# Side-chain changes in a nanobody against a staphylococcal phage envelope protein

The target was a phage envelope protein from Staphylococcus, or possibly one domain of it: MKFTKFNLKQALNSEVSTADFPETLKKIRECSVAKYVYDVKKGIYTFTNQDGDEIHIEGNSTSIIIPRHVDKTAFNEVLQASRAGEFTFDEFCNRAASFGIASWLVDLIHFNTTYFSKSGDVVKIVEIPKN

The starting binder was a nanobody of 124 residues: QVQLVESGGGLVQAGDSLTLSCAASGRTSSIHYMGWFRQHPGKEREFVASIGWGTGKTYYADSVKGRFTISRDDVKNMVYLQMNSLKPEDTAVYYCAALVVSFDDGGLRPRNYWGQGTQVTVSS

The two are predicted to dock like this:
């Protein structure tokens, strides 16, 4: 698949719940994405290919005020519920924001997601199952 | 900004070994991964191997697993790629790469930095 806004929007729009995340990531990788960042407050994806080209896609911004203090225990519970398919993507984003998560980096070379606080501190690194 | 300098490339025969080195300088405190990509003529760069800076965890492309070993000296900001049992298919320009994750007024900013590349040629 070509690295285009159209193809990436198609991949994102296929997700119904957070349980679909591994399949959504497979579609994103097929669009030649090496990594992407999601900014929770702005609701913006920034996709990057191996050449450093960027594509920005708007999701839904959040009205949640992201606290400076991170509640790691609560966020871990949100992640467990997310894997069980309890959320839409927007619901996950609002829950993560309420517990202090401001952004995350999805790395499709190393197959992990790194979650960051409002101040840029690493909160958690979660492995992504390979296909 | 991060600068990467590769060394150790050359011409070898199939079955030989070769070690590549990469030195990182500049603002190295935010390095997340360092490693190697390679580029065959007319093709896109492909991932070879990397090591996580904070974790020490190593990653390999399937085509090199068991033959290549990545290691680091994080005091000197050096990464090494030991390439054993080289094949003609390993012939490529090898690029050192660093993924730097920084945080600025625009938010989270991951960036790749690349060396100039070093040629590895494996003759049959």
């Amino acid at each position: 698949m070509k690295f285009t806004k159209f193809n990436l929007k198609q991949a994102l729009n296929s997700e119904v719940s957070t349980a679909d995340f591994p399949e959504t990531l497979k579609k994103i990788r097929e669009c030649s994405v090496a990594k992407y960042v999601y900014d929770v407050k702005k609701g913006i994806y920034t996709f990057t290919n191996q050449d450093g080209d960027e594509i920005h896609i708007e999701g839904n911004s959040t009205s949640i005020i992201i606290p400076r203090h991170v509640d790691k225990t609560a966020f871990n519970e949100v992640l467990q519920a997310s894997r069980a398919g309890e959320f839409t993507f927007d619901e996950f984003c609002n829950r993560a924001a309420s517990f202090g998560i401001a952004s995350w980096l999805v790395d499709l070379i190393h197959f992990n997601t790194t979650y960051f606080s409002k101040s840029g501190d690493v909160v958690k690194i979660v492995e992504i199952p390979k296909n | 900004q991060v600068q990467l300098v590769e060394s150790g490339g050359g011409l070898v025969q199939a079955g030989d070994s070769l070690t590549l080195s990469c030195a990182a300088s500049g603002r190295t405190s935010s390095i997340h991964y360092m490693g190697w990509f390679r580029q065959h003529p007319g093709k896109e760069r492909e991932f070879v191997a990397s090591i996580g800076w904070g974790t020490g965890k190593t990653y390999y492309a399937d085509s090199v697993k068991g033959r290549f070993t990545i290691s680091r000296d994080d005091v000197k900001n050096m990464v090494y790629l030991q390439m054993n049992s080289l094949k003609p298919e390993d012939t490529a320009v090898y690029y050192c790469a660093a993924l730097v994750v920084s945080f600025d007024d625009g938010g989270l900013r991951p960036r790749n930095y690349w060396g100039q590349g070093t040629q590895v040629t494996v003759s049959s």

The site comprised target strands bearing K35, V37, L105, N112, F116 and E127, and loops bearing I109, H110 and K118 to G120. The binder's CDR1 and CDR2 loops gathered around target H110, while CDR3 lay across the strands. Numbering is sequential along each chain and follows no antibody scheme. All structures and outcomes were computed, and none rests on a binding measurement.

## Y59->R/F103->Y

The first variant changed Y59 in CDR2, which rested against target H110, and F103 in CDR3, which covered target K118 to G120. Predicted binding was greatly reduced. No reliable complex emerged, and the effects of the two changes could not be separated.

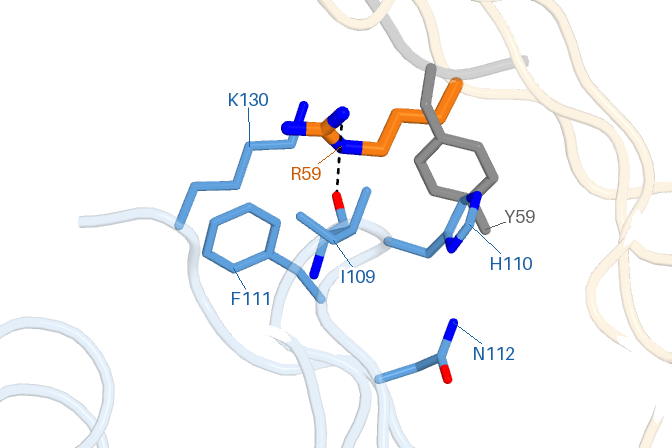
Y59->R, with the old side chain in gray, the new one in orange, and target residues including H110, N112 and K130 in blue. Here and below, any dashes link polar atoms that lie close in one sampled model; a bond that most other predictions lack is treated as absent in the text.

## Y33->T

Threonine replaced Y33 in CDR1, which lay against target H110 and hydrogen-bonded to target N112. The variant was a much poorer predicted binder, with no dependable placement on the target. Threonine retains a hydroxyl, but probably lacked the reach and flat surface that those contacts required.

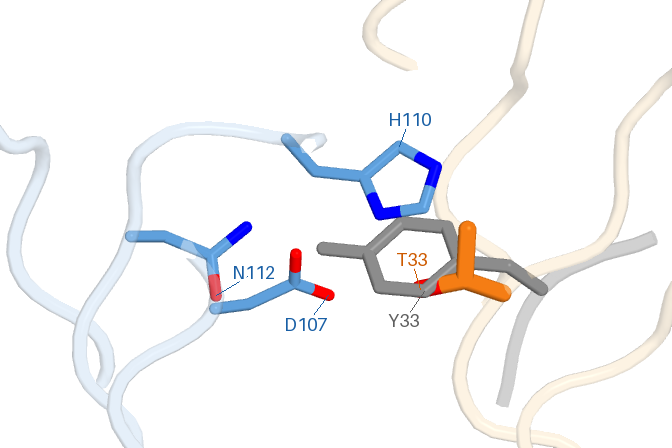
Y33->T beside target D107, H110 and N112.

## G54->V

G54 in CDR2, which had no stable target contact, became valine. Predicted binding was improved, and this became the best design so far. The valine made no stable contact either, so the contacts did not explain the gain.

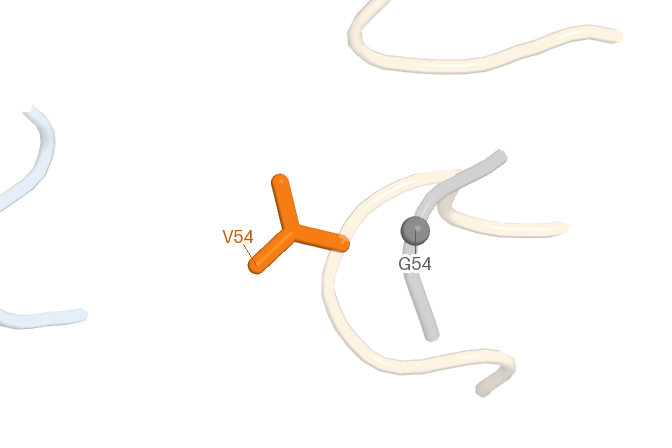
G54->V, with no target residue near enough to be drawn.

## T55->K/K57->R/Y59->F

These changes all fell in CDR2. T55 had grazed target I125, K57 formed a salt bridge with target E127, and Y59 met target H110 while now also hydrogen-bonding to target N112. The combination was predicted to be severely damaging and gave no reliable complex. Removing the tyrosine hydroxyl may have contributed, but no change was isolated.

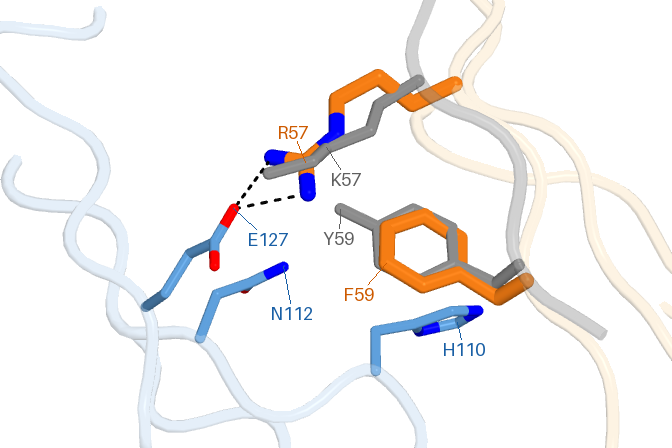
Y59->F and K57->R with target H110, N112 and E127.

## G52->N

Asparagine replaced G52, a CDR2 residue without a lasting target contact. Predicted binding was essentially unchanged, and the change was not kept. The new side chain only brushed target I125, apparently too lightly to matter.

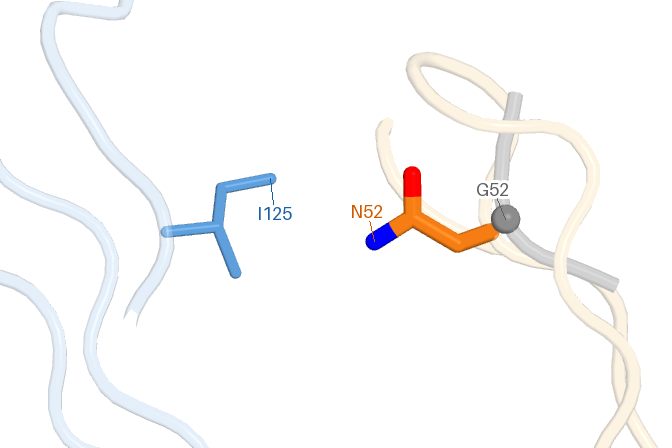
G52->N near target I125.

## P110->M

P110 in CDR3, seated against target K35, V37 and L105, became methionine. Predicted binding was sharply reduced, and the binder could not be placed with confidence. The longer side chain may have been too large for a position so close to the strands.

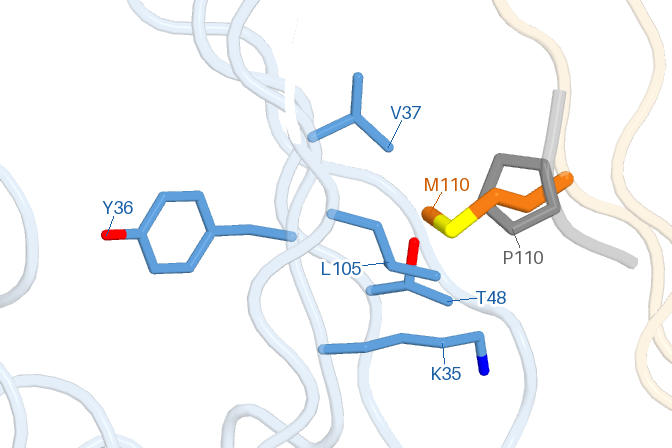
P110->M among target residues including K35, V37 and L105.

## F103->L/G107->V

In CDR3, leucine replaced F103, which lay over target K118 to G120, and valine replaced G107, which skimmed target D39. This was a better predicted binder, and both changes were carried forward. L103 still met target S119 and G120, while V107 lightly touched target D39 and K42. An aromatic ring thus seemed unnecessary at position 103, although neither change could be credited alone.

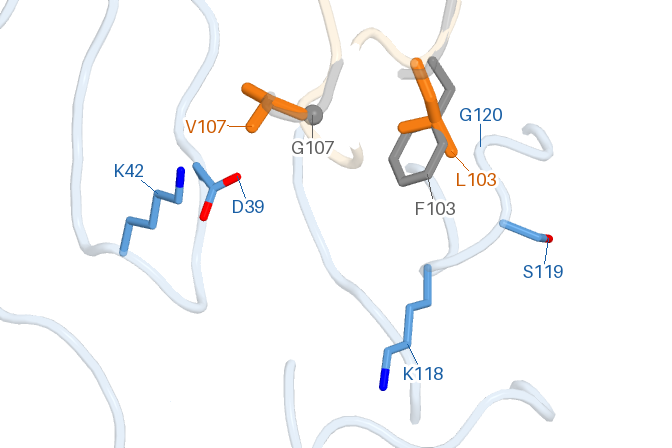
F103->L and G107->V with target D39, K42 and K118 to G120.

## S50->E/K57->R

This variant altered CDR2 residues S50, which was hydrogen-bonded to target H110, and K57, the partner of target E127. The pair was predicted to be highly damaging, leaving no trustworthy binding arrangement. Glutamate may have crowded the histidine, or arginine, despite its conserved charge, may have fitted the salt bridge poorly.

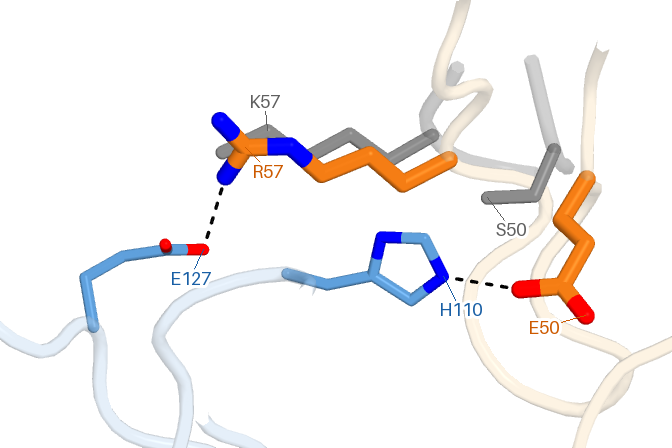
S50->E and K57->R with target H110 and E127.

## L99->N

L99 in CDR3, which leaned on target K35, became asparagine. The result was a far poorer predicted binder with no well-defined complex. Lysine has a hydrocarbon stem beneath its charge, which probably suited leucine better than a polar amide.

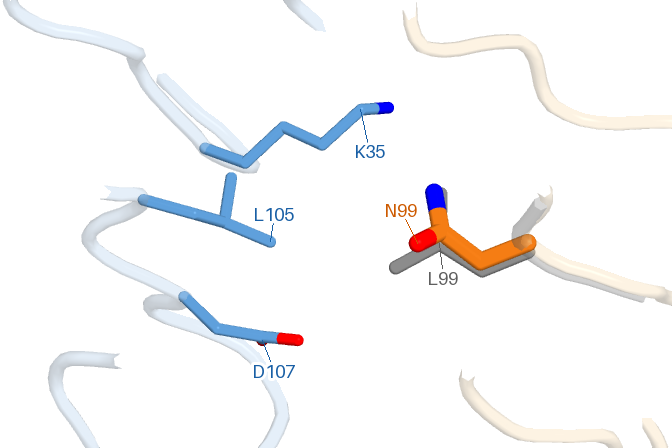
L99->N laid onto the earlier design's pose, with target K35, L105 and D107.

## Y33->R/Y59->W/L103->I

Both binder tyrosines contacting target H110 and N112 were replaced, together with L103 beside target S119 and G120. Predicted binding was greatly reduced, and no reliable placement was found. Disruption around the histidine was a plausible cause, though the isoleucine could also have contributed.

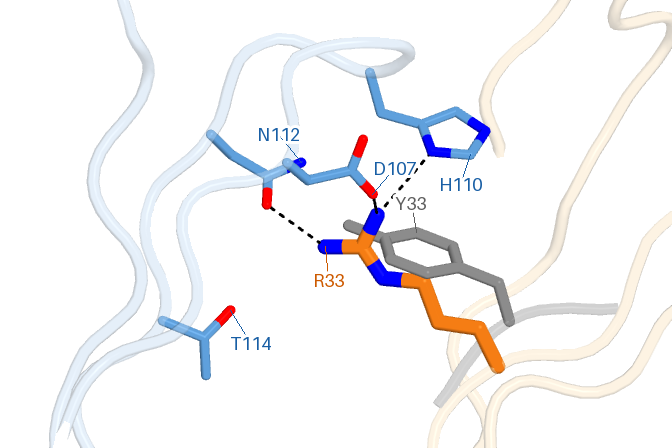
Y33->R with target D107, H110, N112 and T114.

## H32->L/P110->A/N112->Y

Before these changes, H32 in CDR1 touched and hydrogen-bonded to target T114. In CDR3, P110 sat against target K35, V37 and L105, and the binder's N112 grazed target K35. Predicted binding was greatly improved, and all three changes entered the best design so far.

L32 only skimmed target L105, F116 and V122. A110 stayed against target L105 and made a backbone hydrogen bond to target K35, while Y112 lay against target K35 and I109. Elsewhere, binder V107 settled onto target K42, and binder L108 lost target S103. Alanine may have let the backbone approach the lysine while tyrosine added contact surface, but their shares were not separable.

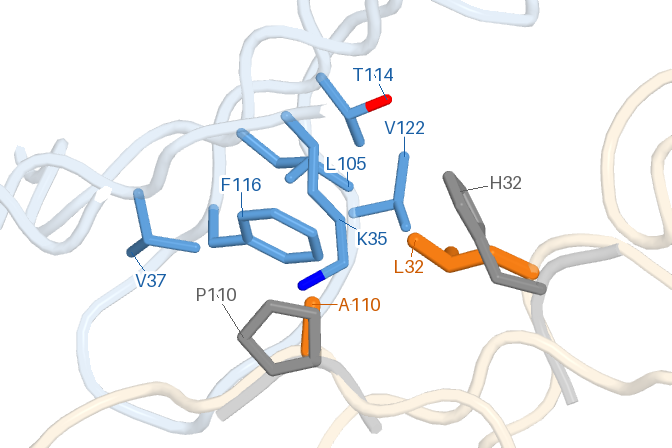
P110->A and H32->L with target residues including K35, L105, T114 and F116.

## S50->L/V54->I/G106->L

Larger nonpolar residues replaced S50 and V54 in CDR2 and G106 in CDR3. S50 hydrogen-bonded to target H110, V54 by now rested on target I125, and G106 brushed target D39. The variant was a much poorer predicted binder and lacked a dependable complex. Leucine cannot reproduce serine's side-chain hydrogen bond, and added bulk at any of these positions might have interfered.

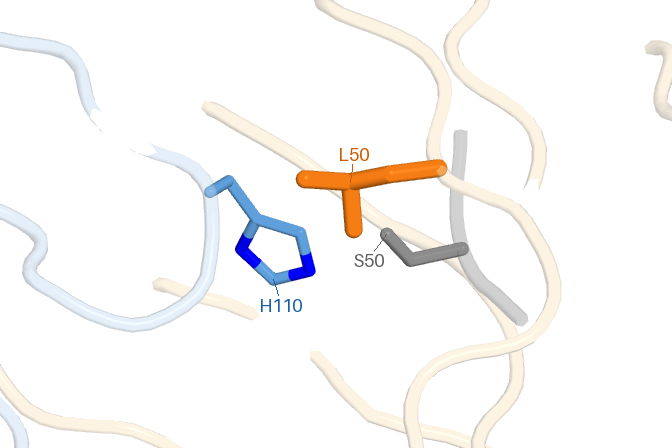
S50->L beside target H110.

## L32->Y/Y33->T/L99->V

This variant changed L32, loosely touching target L105, F116 and V122, along with Y33 at target H110 and N112, and L99 at target K35. Predicted binding was strongly reduced, with no reliable placement. Y33->T had been damaging alone and may have sufficed here.

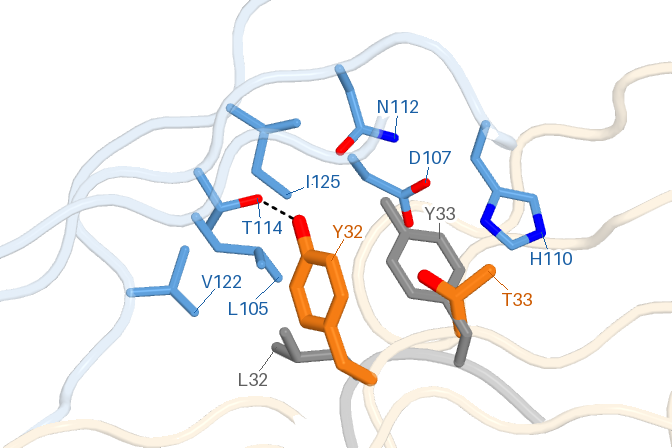
L32->Y and Y33->T with target residues including L105, H110, N112 and V122.

## Y59->V/L99->D

Valine replaced Y59, which contacted target H110 and N112, and aspartate replaced L99 against target K35. Together they were predicted to be very damaging. V59 still touched the histidine but lacked the hydrogen bond to target N112. D99 formed a salt bridge with target K35, yet lay near the like-charged target D107. Binder A110 gained packing against target K35, while binder V54 lost target I125. Repulsion and the missing hydrogen bond may have outweighed the new ion pair.

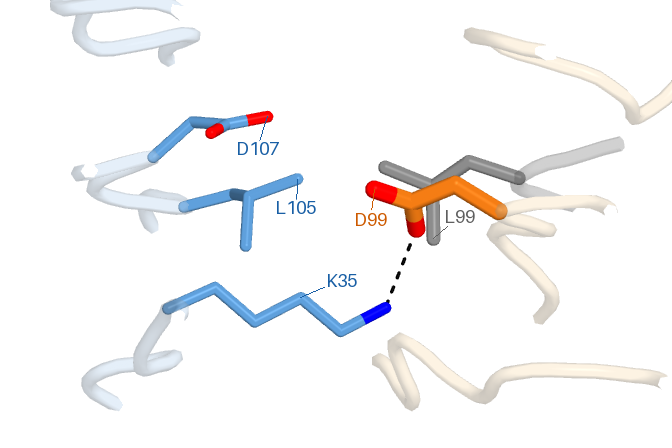
L99->D with target K35, L105 and D107.

## Y33->R/V107->L/R109->G

Y33, the partner of target H110 and N112, was changed alongside CDR3 residues V107, which rested on target K42, and R109, which had no persistent contact. A far poorer predicted binder resulted, without a credible complex. Loss of the tyrosine was again a likely contributor, although it was not isolated.

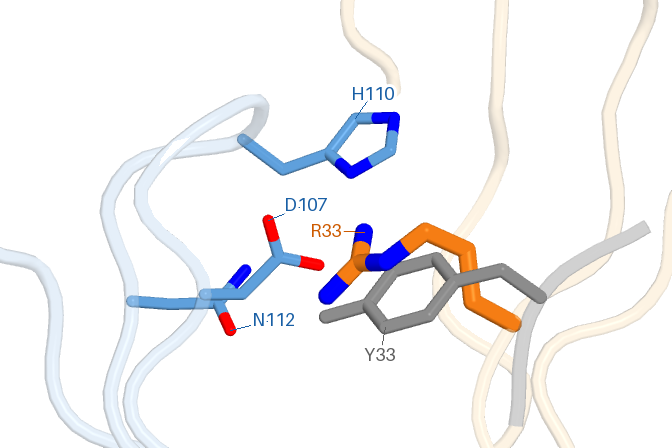
Y33->R near target D107, H110 and N112.

## L103->I/L108->P/Y112->R

These CDR3 changes replaced L103 at target S119 and G120, L108 at target V37 and F116, and Y112 at target K35 and I109. Predicted binding was severely reduced, and the binder's placement became uncertain. Proline may have distorted the loop, and arginine may have been repelled by the target lysine.

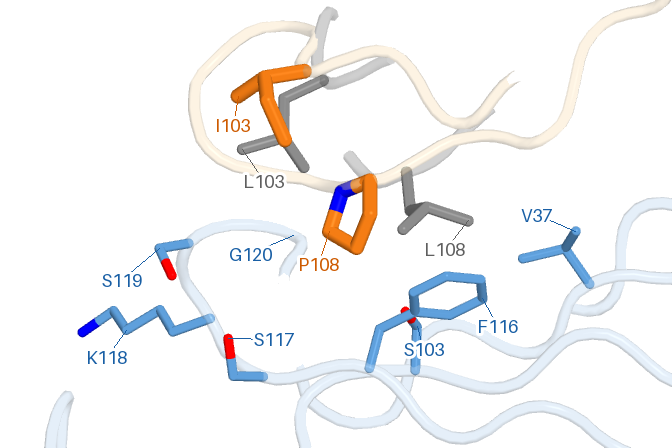
L108->P and L103->I with target residues including V37, F116, S119 and G120.

## Y59->R

Y59 in CDR2, lying against target H110 and hydrogen-bonded to target N112, was now changed alone. Arginine was predicted to be strongly damaging. It still touched target H110 and hydrogen-bonded to that residue's backbone, but lost the bond to target N112 and brought positive charge near target K130. Binder V54 and V107 lost their packing against target I125 and K42, although A110 gained some against target K35. The lost bond and charge repulsion probably both counted.

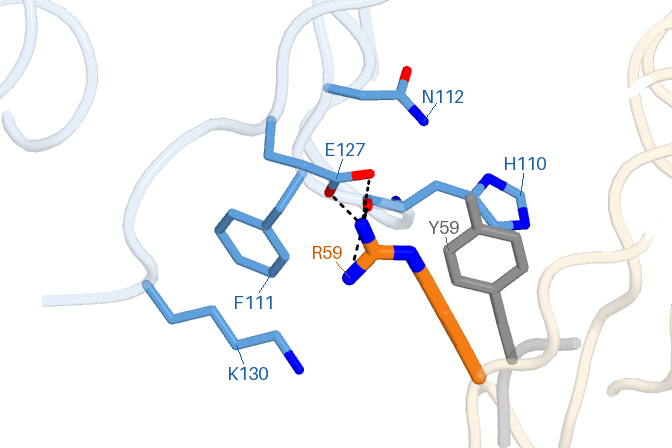
Y59->R with target H110, F111, N112, E127 and K130.

## L103->D

Aspartate replaced L103 in CDR3, which lay against target S119 and G120. Predicted binding was greatly reduced. D103 held no stable contact, and binder V54 and L108 lost target I125 and V37, respectively. A short, charged side chain probably preferred water to this loop surface, which phenylalanine and leucine had both covered.

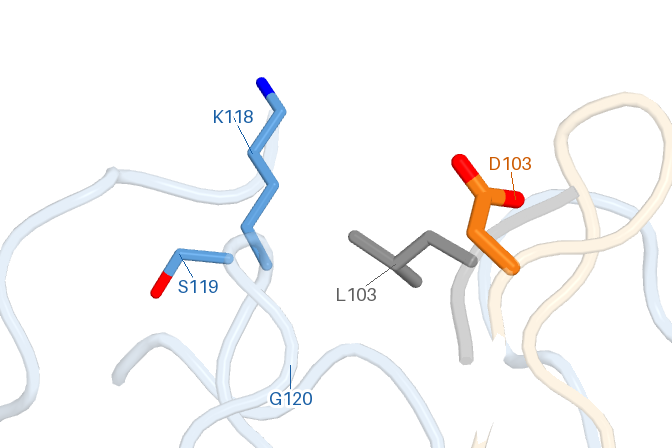
L103->D beside target K118, S119 and G120.

## The resulting design and the target's preferences

The best design overall carried H32->L/G54->V/F103->L/G107->V/P110->A/N112->Y and was a far better predicted binder than the start, with a confidently modelled interface. Its sequence was: QVQLVESGGGLVQAGDSLTLSCAASGRTSSILYMGWFRQHPGKEREFVASIGWVTGKTYYADSVKGRFTISRDDVKNMVYLQMNSLKPEDTAVYYCAALVVSLDDGVLRARYYWGQGTQVTVSS

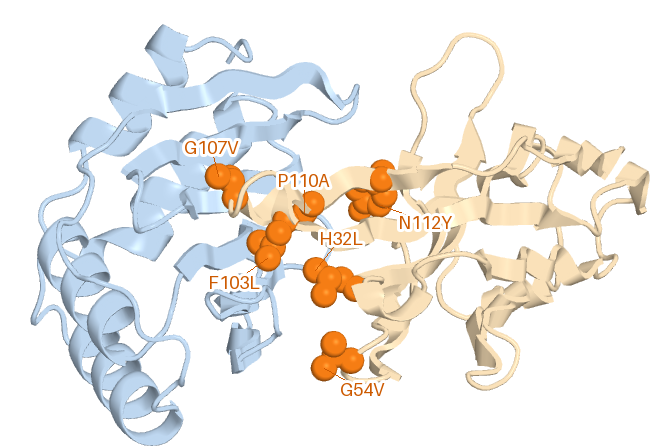
The final complex, with the target in pale blue, the binder in pale orange and side chains that differ from the start as orange spheres.

The predictions favored keeping binder tyrosines 33 and 59, whose rings met target H110 and whose hydroxyls were suited to bonding with target N112. They also favored a small hydrogen-bonding residue at 50 and lysine at 57 opposite target E127, although those positions were changed only in combinations. Framework residues F37 and F47 lay against target I109 and were never varied.

In CDR3, the favored side chains were largely nonpolar: L99 against target K35, the unvaried V101 against F116, L103 against S119 and G120, V107 against K42, and L108 against V37 and F116. A small alanine at binder position 110 and an aromatic tyrosine at 112, introduced together with L32, accompanied the largest predicted gain.

The predictions argued against replacing Y33 or Y59, placing polar or acidic residues at binder positions 99 or 103, or putting a long side chain at 110. New charges near like charges, such as target D107 and K130, also appeared best avoided, even where they offered a new salt bridge or hydrogen bond.